# Antibody Fv mutations against a DUF4288 protein

The target was a DUF4288 domain-containing protein from Rhizobiaceae.

Target sequence: MQTAPTLTLYTYTTAANLGEARWNDRDRADQFFEDVESAKRDLLEVRDEIAEDDETGPTAICLERIETIPMTEAAILALLNDGVGAIVHRYEIIETIDVT

Starting Fv, numbered sequentially along each chain: VH: QVQLQESGPGLVAPSQSLSITCTVSGFSLTSRVVNWVRQPPGKGLEWLGMIDNNDDTAYNSALKSRLSISKDNSKSQVFLKMNSLHTDDTARYYCARQEFNVLLYWGQGTTLTVSS VL: DIVLTQSPASLSASVGETVTITCRASGNAKIFLAWYQQKQGKSPQLLVYSAANLEDGVPSRFSGSGSGTQYSLKINSLQPEDFGSYYCQHKKGSIFTFGGGTKLEIK

Co-folded model of the target and the binder:
Amino acid sequence: MQTAPTLTLYTYTTAANLGEARWNDRDRADQFFEDVESAKRDLLEVRDEIAEDDETGPTAICLERIETIPMTEAAILALLNDGVGAIVHRYEIIETIDVT
Amino acid sequence: QVQLQESGPGLVAPSQSLSITCTVSGFSLTSRVVNWVRQPPGKGLEWLGMIDNNDDTAYNSALKSRLSISKDNSKSQVFLKMNSLHTDDTARYYCARQEFNVLLYWGQGTTLTVSS
Amino acid sequence: DIVLTQSPASLSASVGETVTITCRASGNAKIFLAWYQQKQGKSPQLLVYSAANLEDGVPSRFSGSGSGTQYSLKINSLQPEDFGSYYCQHKKGSIFTFGGGTKLEIK
């Protein structure tokens, strides 16, 4: 029986927004990237935009790596019905980047 | 690198309160969820409750009226408090770090004996 | 809340035998079912996550299967180090639930 692949995906969020609970909301529109360089490039663009604002915004943005369970039909259904958190096997914060 | 270690009083009289501390290292309580699980001698595992990175808690419904979980992020400590102890609360108490749908990292556990 | 019923409560087997431990859920547990091994005097260790997936470092003689309300842990070619207790676990929302456990004794 051929096993389905696991995926390594990257994303980012503000330090104040860290934690598993943010993926319990199916309607959450996080962007995921297939490599760390793409995720970090997008993160740095967001950081630069925040640093230009005249407000008390976030002070740090965290680069994150997730590793999924094998992406079987059951896993795809769990993703669609229960959200990203349902298919995460491992999660790490791999870098924290100061906004200033 | 991820480590959890429980410490508690060892022996407590019935009707008093339990306070156990879980000290963690290798991760931050601002991004991870910690759960408490107990195991009476010769018996199975019983989930007690959890505290998440936002300080939200959930508890075993049968024990909820007696349990309180809190933490101090700056000290890397999670606290379990249980009131109105019975001899049936004699158990090994574990803290464990959640990894989404599983409890991946466990402490060694600390034994609590409730006896006169 | 989903209640997990493990069977058998205990069993003895010889090295080299194959054993199967079952976990029945009172409702549909989907993929949110895991298995743990606990050796005497030690903390539990994850064996299987999401019903059928082996945790890194777990020997391939272990396998998980099942869906819906019926789940199994199978140990092929039993080894002396497999002695201990086994627990299934379900998670729904923030709530974890454990089965009653199965004690495996090696003859």

All structures and mutation effects were computed predictions, not measurements.

## Round 1: light-chain E55Q

In CDR-L2, E55 hydrogen-bonded to target H89 and formed a salt bridge with R90. The mutation reduced predicted target engagement relative to the parent, the best design so far, and was dropped. Glutamine only grazed H89, and heavy-chain E99 and L104 lost contact with R90, suggesting that the charge held this arginine in place.

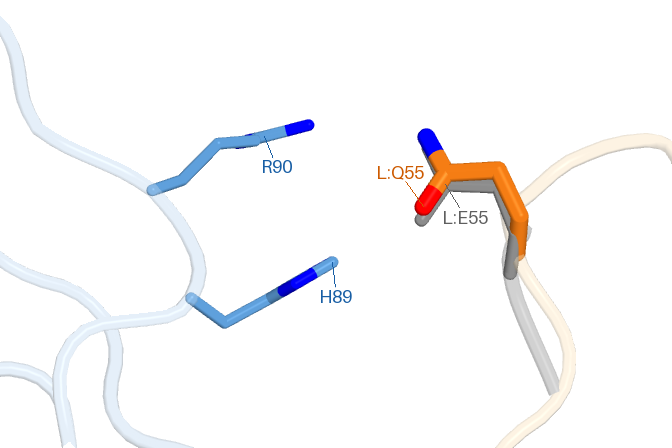
Light-chain E55Q, with the old side chain gray, the new one orange, and target H89 and R90 blue. Only one of the repeated predictions is pictured each time, with dashes for its possible hydrogen bonds; the discussion ignores those that don't recur across predictions.

## Round 2: heavy-chain N53T

N53 in CDR-H2 hydrogen-bonded to the target's L18 backbone and lay against G19. Judged against the parent, N53T greatly diminished predicted binding and was discarded. The complex could not be modelled reliably; the shorter, branched threonine may have been unable to reach that backbone.

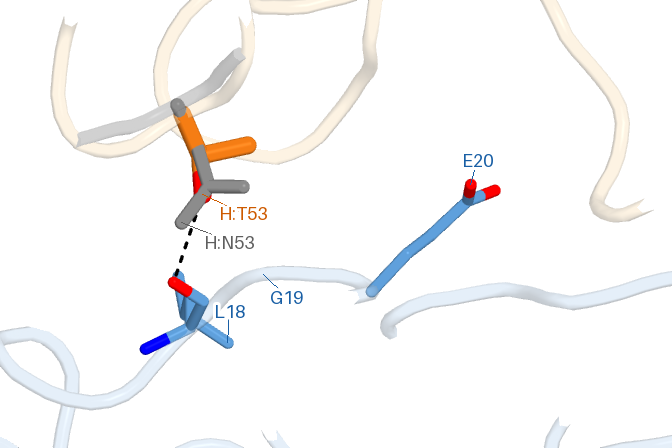
Heavy-chain N53T with target L18, G19 and E20.

## Round 3: heavy-chain N53T and E99D

N53T was paired with E99D in CDR-H3, where glutamate touched target R90 and hydrogen-bonded to the Y91 backbone. If tested, the pair would be expected to fall far behind the parent, which was retained. Again no reliable structure emerged, and N53T alone could account for that.

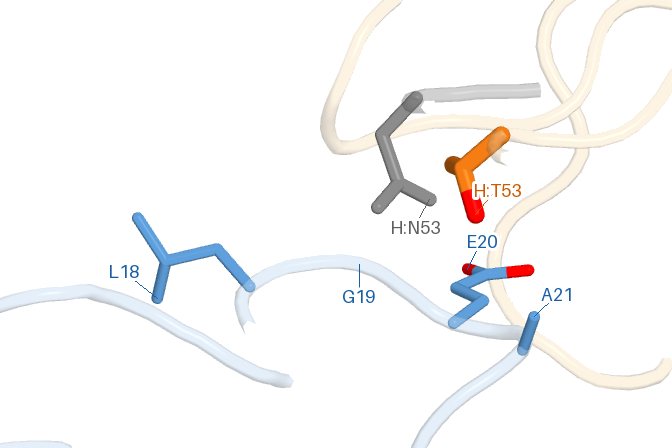
Heavy-chain N53T with target L18 through A21.

## Round 4: heavy-chain F100Y

F100 in CDR-H3 nestled among target E20, W23, G85, V88 and Y91, its backbone hydrogen-bonding to E20. The variant was a weaker predicted binder than the parent and was dropped. Tyrosine kept all these contacts, so they did not explain the decline; its hydroxyl may have been costly to bury.

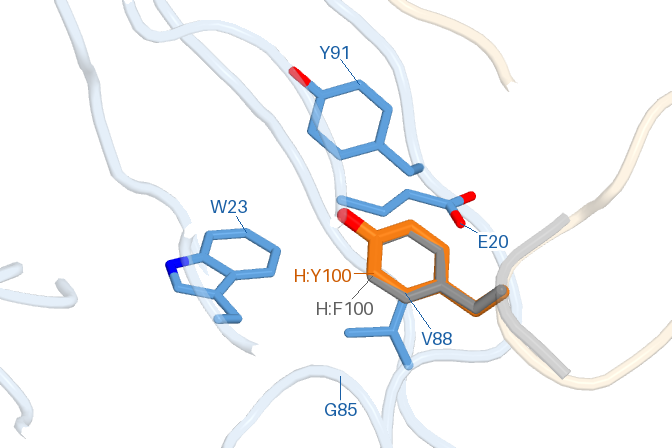
Heavy-chain F100Y with target E20, W23, G85, V88 and Y91.

## Round 5: heavy-chain N53Q

This mutation lengthened the amide side chain beside target L18 and G19. Predicted affinity was essentially unaltered, and the parent stayed. Glutamine preserved the L18 backbone bond and also touched A21, suggesting that the amide mattered more than its exact reach.

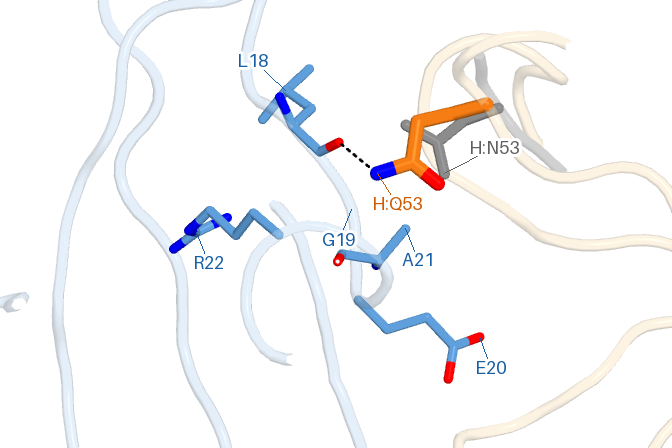
Heavy-chain N53Q with target L18 through R22.

## Round 6: heavy-chain S31Y and light-chain N53Y

S31 in CDR-H1 touched target L18, and N53 in CDR-L2 touched target P70. Together the mutations improved predicted engagement, and both entered the parent. The tyrosines kept those contacts, heavy-chain Y31 also reached target Y91 and I93, and heavy-chain R32 gained a salt bridge to target E20. Broader aromatic packing probably helped, though neither mutation was tried alone.

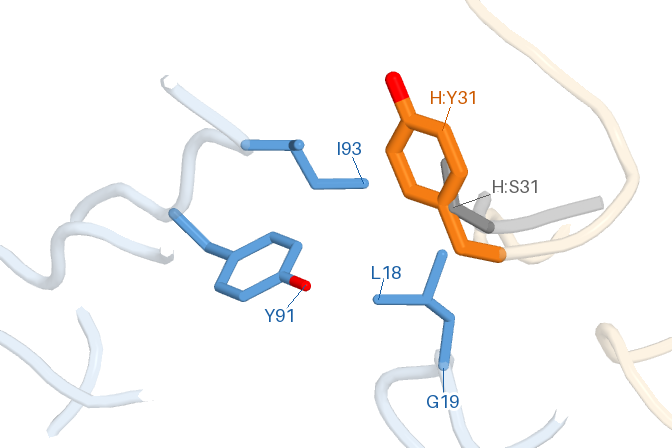
Heavy-chain S31Y with target L18, G19, Y91 and I93.

## Round 7: heavy-chain Q98G

Q98 in CDR-H3 only brushed target E20 in this parent. Q98G conferred diminished predicted binding and was rejected. Glycine made no lasting contact, and heavy-chain Y31 lost its packing against target Y91. A more flexible CDR-H3 may have unsettled the neighbouring loop.

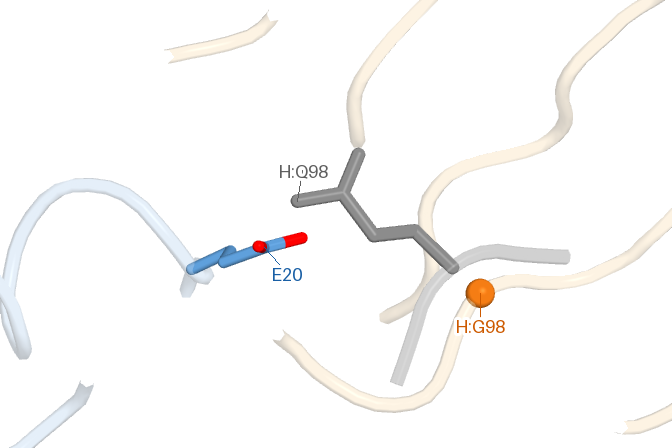
Heavy-chain Q98G with target E20.

## Round 8: light-chain S50V

S50 in CDR-L2 rested against target I69. The variant was predicted to come out behind the parent and was dropped. Valine still met I69, but light-chain K30 lost its salt bridge to target D82, and light-chain F32 moved from D82 to target A78. The extra bulk probably displaced CDR-L1.

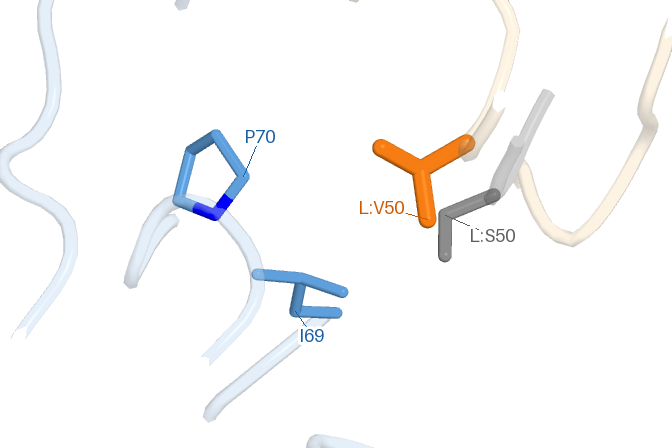
Light-chain S50V with target I69 and P70.

## Round 9: heavy-chain F100V

F100 occupied the pocket lined by target W23, G85, V88 and Y91. Set against the parent, F100V was a stronger predicted binder and was carried forward. Valine retained that packing and the backbone bond to target E20, while heavy-chain R32 gained contacts with target Y91 and heavy-chain D52 with target A21. A smaller hydrophobic residue may have let the surrounding loops settle closer.

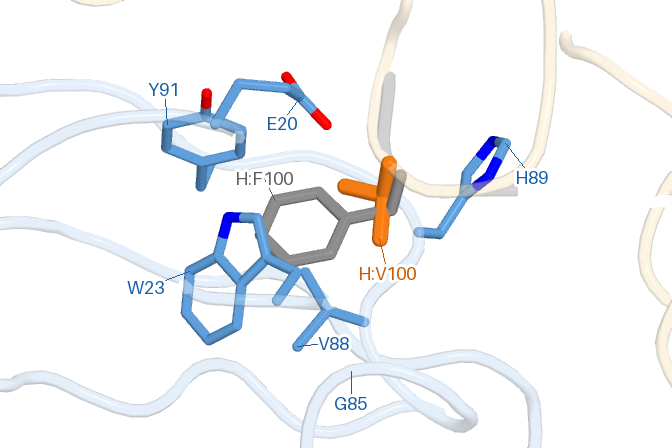
Heavy-chain F100V with target W23, G85, V88 and Y91.

## Round 10: heavy-chain V100Y and light-chain E55W

V100 sat in that pocket, while E55 bonded to target H89 and R90. Predicted affinity was severely compromised, so neither mutation was kept. Tyrosine occupied the pocket and tryptophan leaned on H89, but the R90 salt bridge vanished. Rounds 1 and 4 suggested that both mutations contributed.

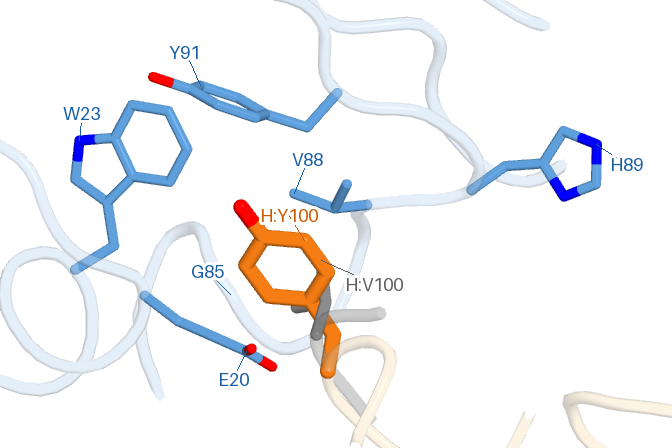
Heavy-chain V100Y with target E20, W23, V88 and Y91.

## Round 11: heavy-chain V33T

V33 in CDR-H1 lay against target E20. Predicted engagement improved, and this variant became the parent. Threonine still touched E20, while heavy-chain Y31 gained packing against target G19 and E64 and a hydrogen bond to E64. A polar group of similar size probably suited the neighbouring carboxylate better.

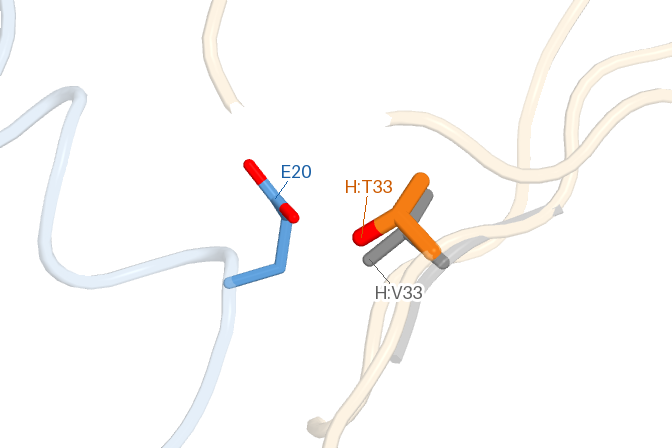
Heavy-chain V33T with target E20.

## Round 12: light-chain G93K

G93 in CDR-L3 scarcely reached target N24. Judged against the parent, G93K weakened predicted binding and was discarded. Lysine was equally peripheral, so the contacts offered no explanation; the loop may have needed glycine's backbone freedom.

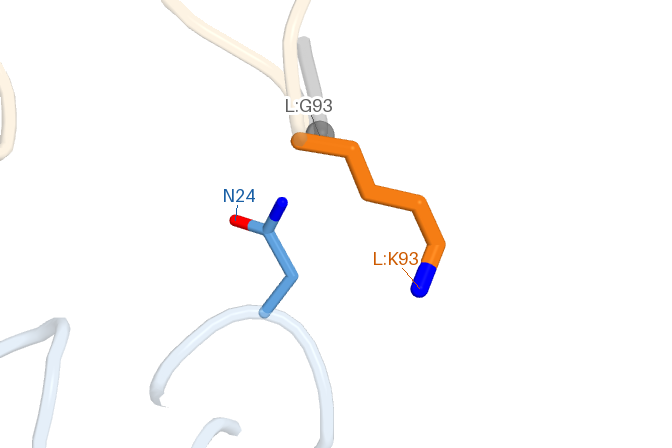
Light-chain G93K with target N24.

## Round 13: heavy-chain Y31D

Y31 now spanned target L18, G19, E64 and Y91 through I93, with hydrogen bonds to E64 and the E20 and I93 backbones. If tested, Y31D would be expected to trail the parent by a wide margin, and it was dropped. Aspartate packed against only L18 and I93, with a backbone bond to Y91. Losing the ring and placing a negative charge near target glutamates probably both hurt.

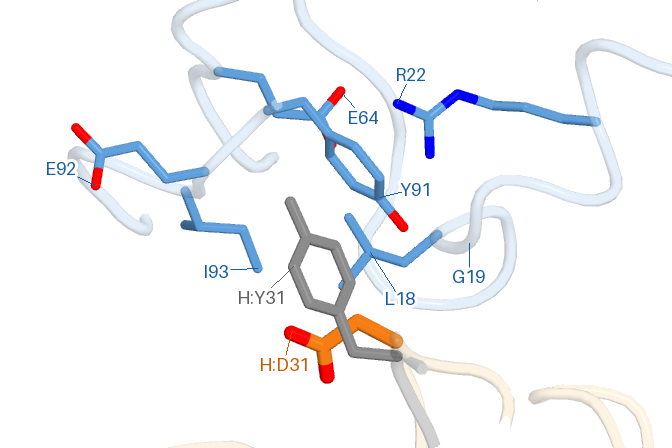
Heavy-chain Y31D with target L18, E64, Y91, E92 and I93.

## Round 14: heavy-chain V100A and light-chain S94D

V100 contacted target W23, G85, V88 and Y91, while S94 in CDR-L3 skimmed target N24. The variant was a weaker predicted binder than the parent and was rejected. Alanine packed against V88 alone, and aspartate replaced light-chain K91 in hydrogen-bonding to N24. An underfilled pocket was a plausible cause, but the mutations were not separated.

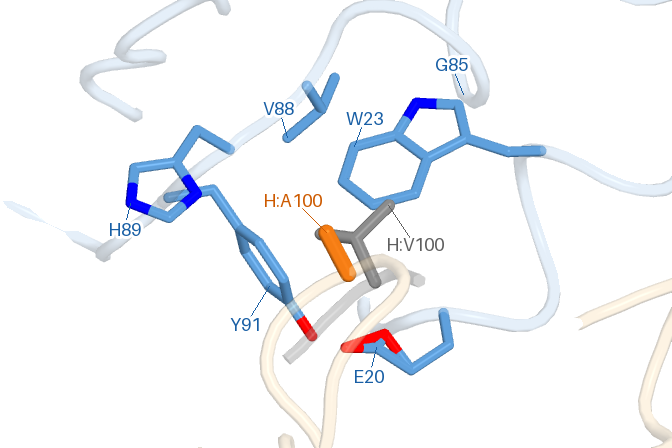
Heavy-chain V100A with target W23, G85, V88 and Y91.

## Round 15: heavy-chain Y31W and E99S

Y31 bridged target L18, E64 and I93, while E99 lay along target R90 and Y91. Predicted affinity fell sharply, and the parent stayed. Tryptophan kept L18 and I93 but lost E64; serine gave up glutamate's contacts for a bond to the target's H89 backbone. Either an ill-fitting ring or the shortened side chain could have been responsible.

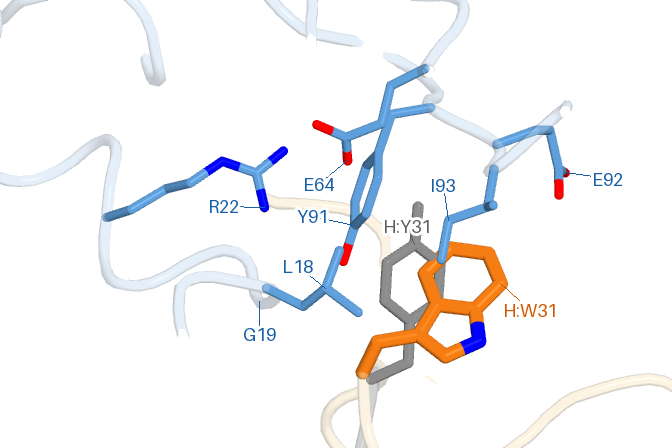
Heavy-chain Y31W with target L18, E64, Y91 and I93.

## Round 16: heavy-chain Y31S and V100F

These mutations restored the starting residues facing the target's L18 patch and W23 pocket. Predicted engagement was greatly reduced, and neither was kept. Serine touched only L18, phenylalanine refilled the pocket, and heavy-chain R32 lost its bond to the target's Y91 side chain. Both reversions probably undid earlier gains.

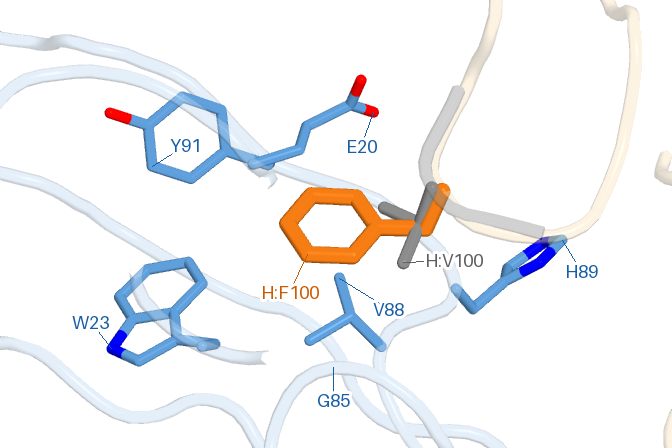
Heavy-chain V100F with target E20, W23, V88 and Y91.

## Round 17: heavy-chain Q98Y and light-chain Y49Q

Q98 rested on target E20, and framework residue Y49 on target I69 and H89. Judged against the parent, the pair diminished predicted binding and was dropped. The new tyrosine kept E20, while the new glutamine kept H89 but traded I69 for a bond to the target's V88 backbone. The Fv shifted and heavy-chain Y31 lost its bonds to target E20 and E64, a likely cost attributable to either mutation.

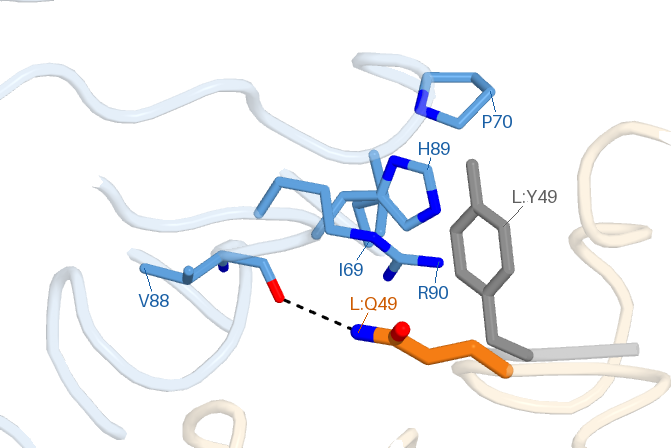
Light-chain Y49Q with target I69, V88 and H89.

## Final design

The best design came from round 11 and carried heavy-chain S31Y, V33T and F100V with light-chain N53Y. Its predicted binding was far better than that of the starting Fv, and its interface was modelled with confidence.

Final Fv: VH: QVQLQESGPGLVAPSQSLSITCTVSGFSLTYRTVNWVRQPPGKGLEWLGMIDNNDDTAYNSALKSRLSISKDNSKSQVFLKMNSLHTDDTARYYCARQEVNVLLYWGQGTTLTVSS VL: DIVLTQSPASLSASVGETVTITCRASGNAKIFLAWYQQKQGKSPQLLVYSAAYLEDGVPSRFSGSGSGTQYSLKINSLQPEDFGSYYCQHKKGSIFTFGGGTKLEIK

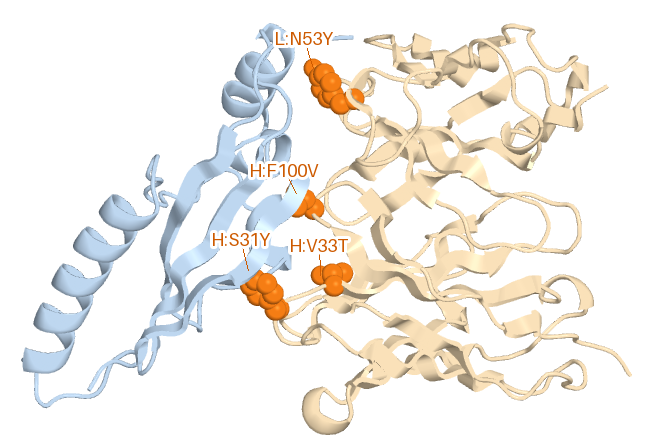
The final complex, with the target pale blue, the binder pale orange and the mutated side chains as orange spheres.

## What the predictions favored

On the heavy chain, the predictions favored tyrosine at 31, spreading across target L18, E64 and I93, and a medium-sized hydrophobic residue, valine, at 100 in the target's W23 pocket. They also favored threonine at 33 and glutamine at 98 beside target E20, and an amide at 53 for the target's L18 backbone. Heavy-chain R32 and E99 held target Y91, though neither was mutated alone.

On the light chain, they favored glutamate at 55 for target H89 and R90, and small residues at 50 and 93. Tyrosines at 49 and 53 covered target I69, but were only varied in paired mutations.

The changes to avoid were threonine at heavy-chain 53, aspartate at heavy-chain 31, glycine at heavy-chain 98 and aromatic rings at heavy-chain 100. Losing the salt bridge to target R90 or D82 also accompanied weaker predicted binding.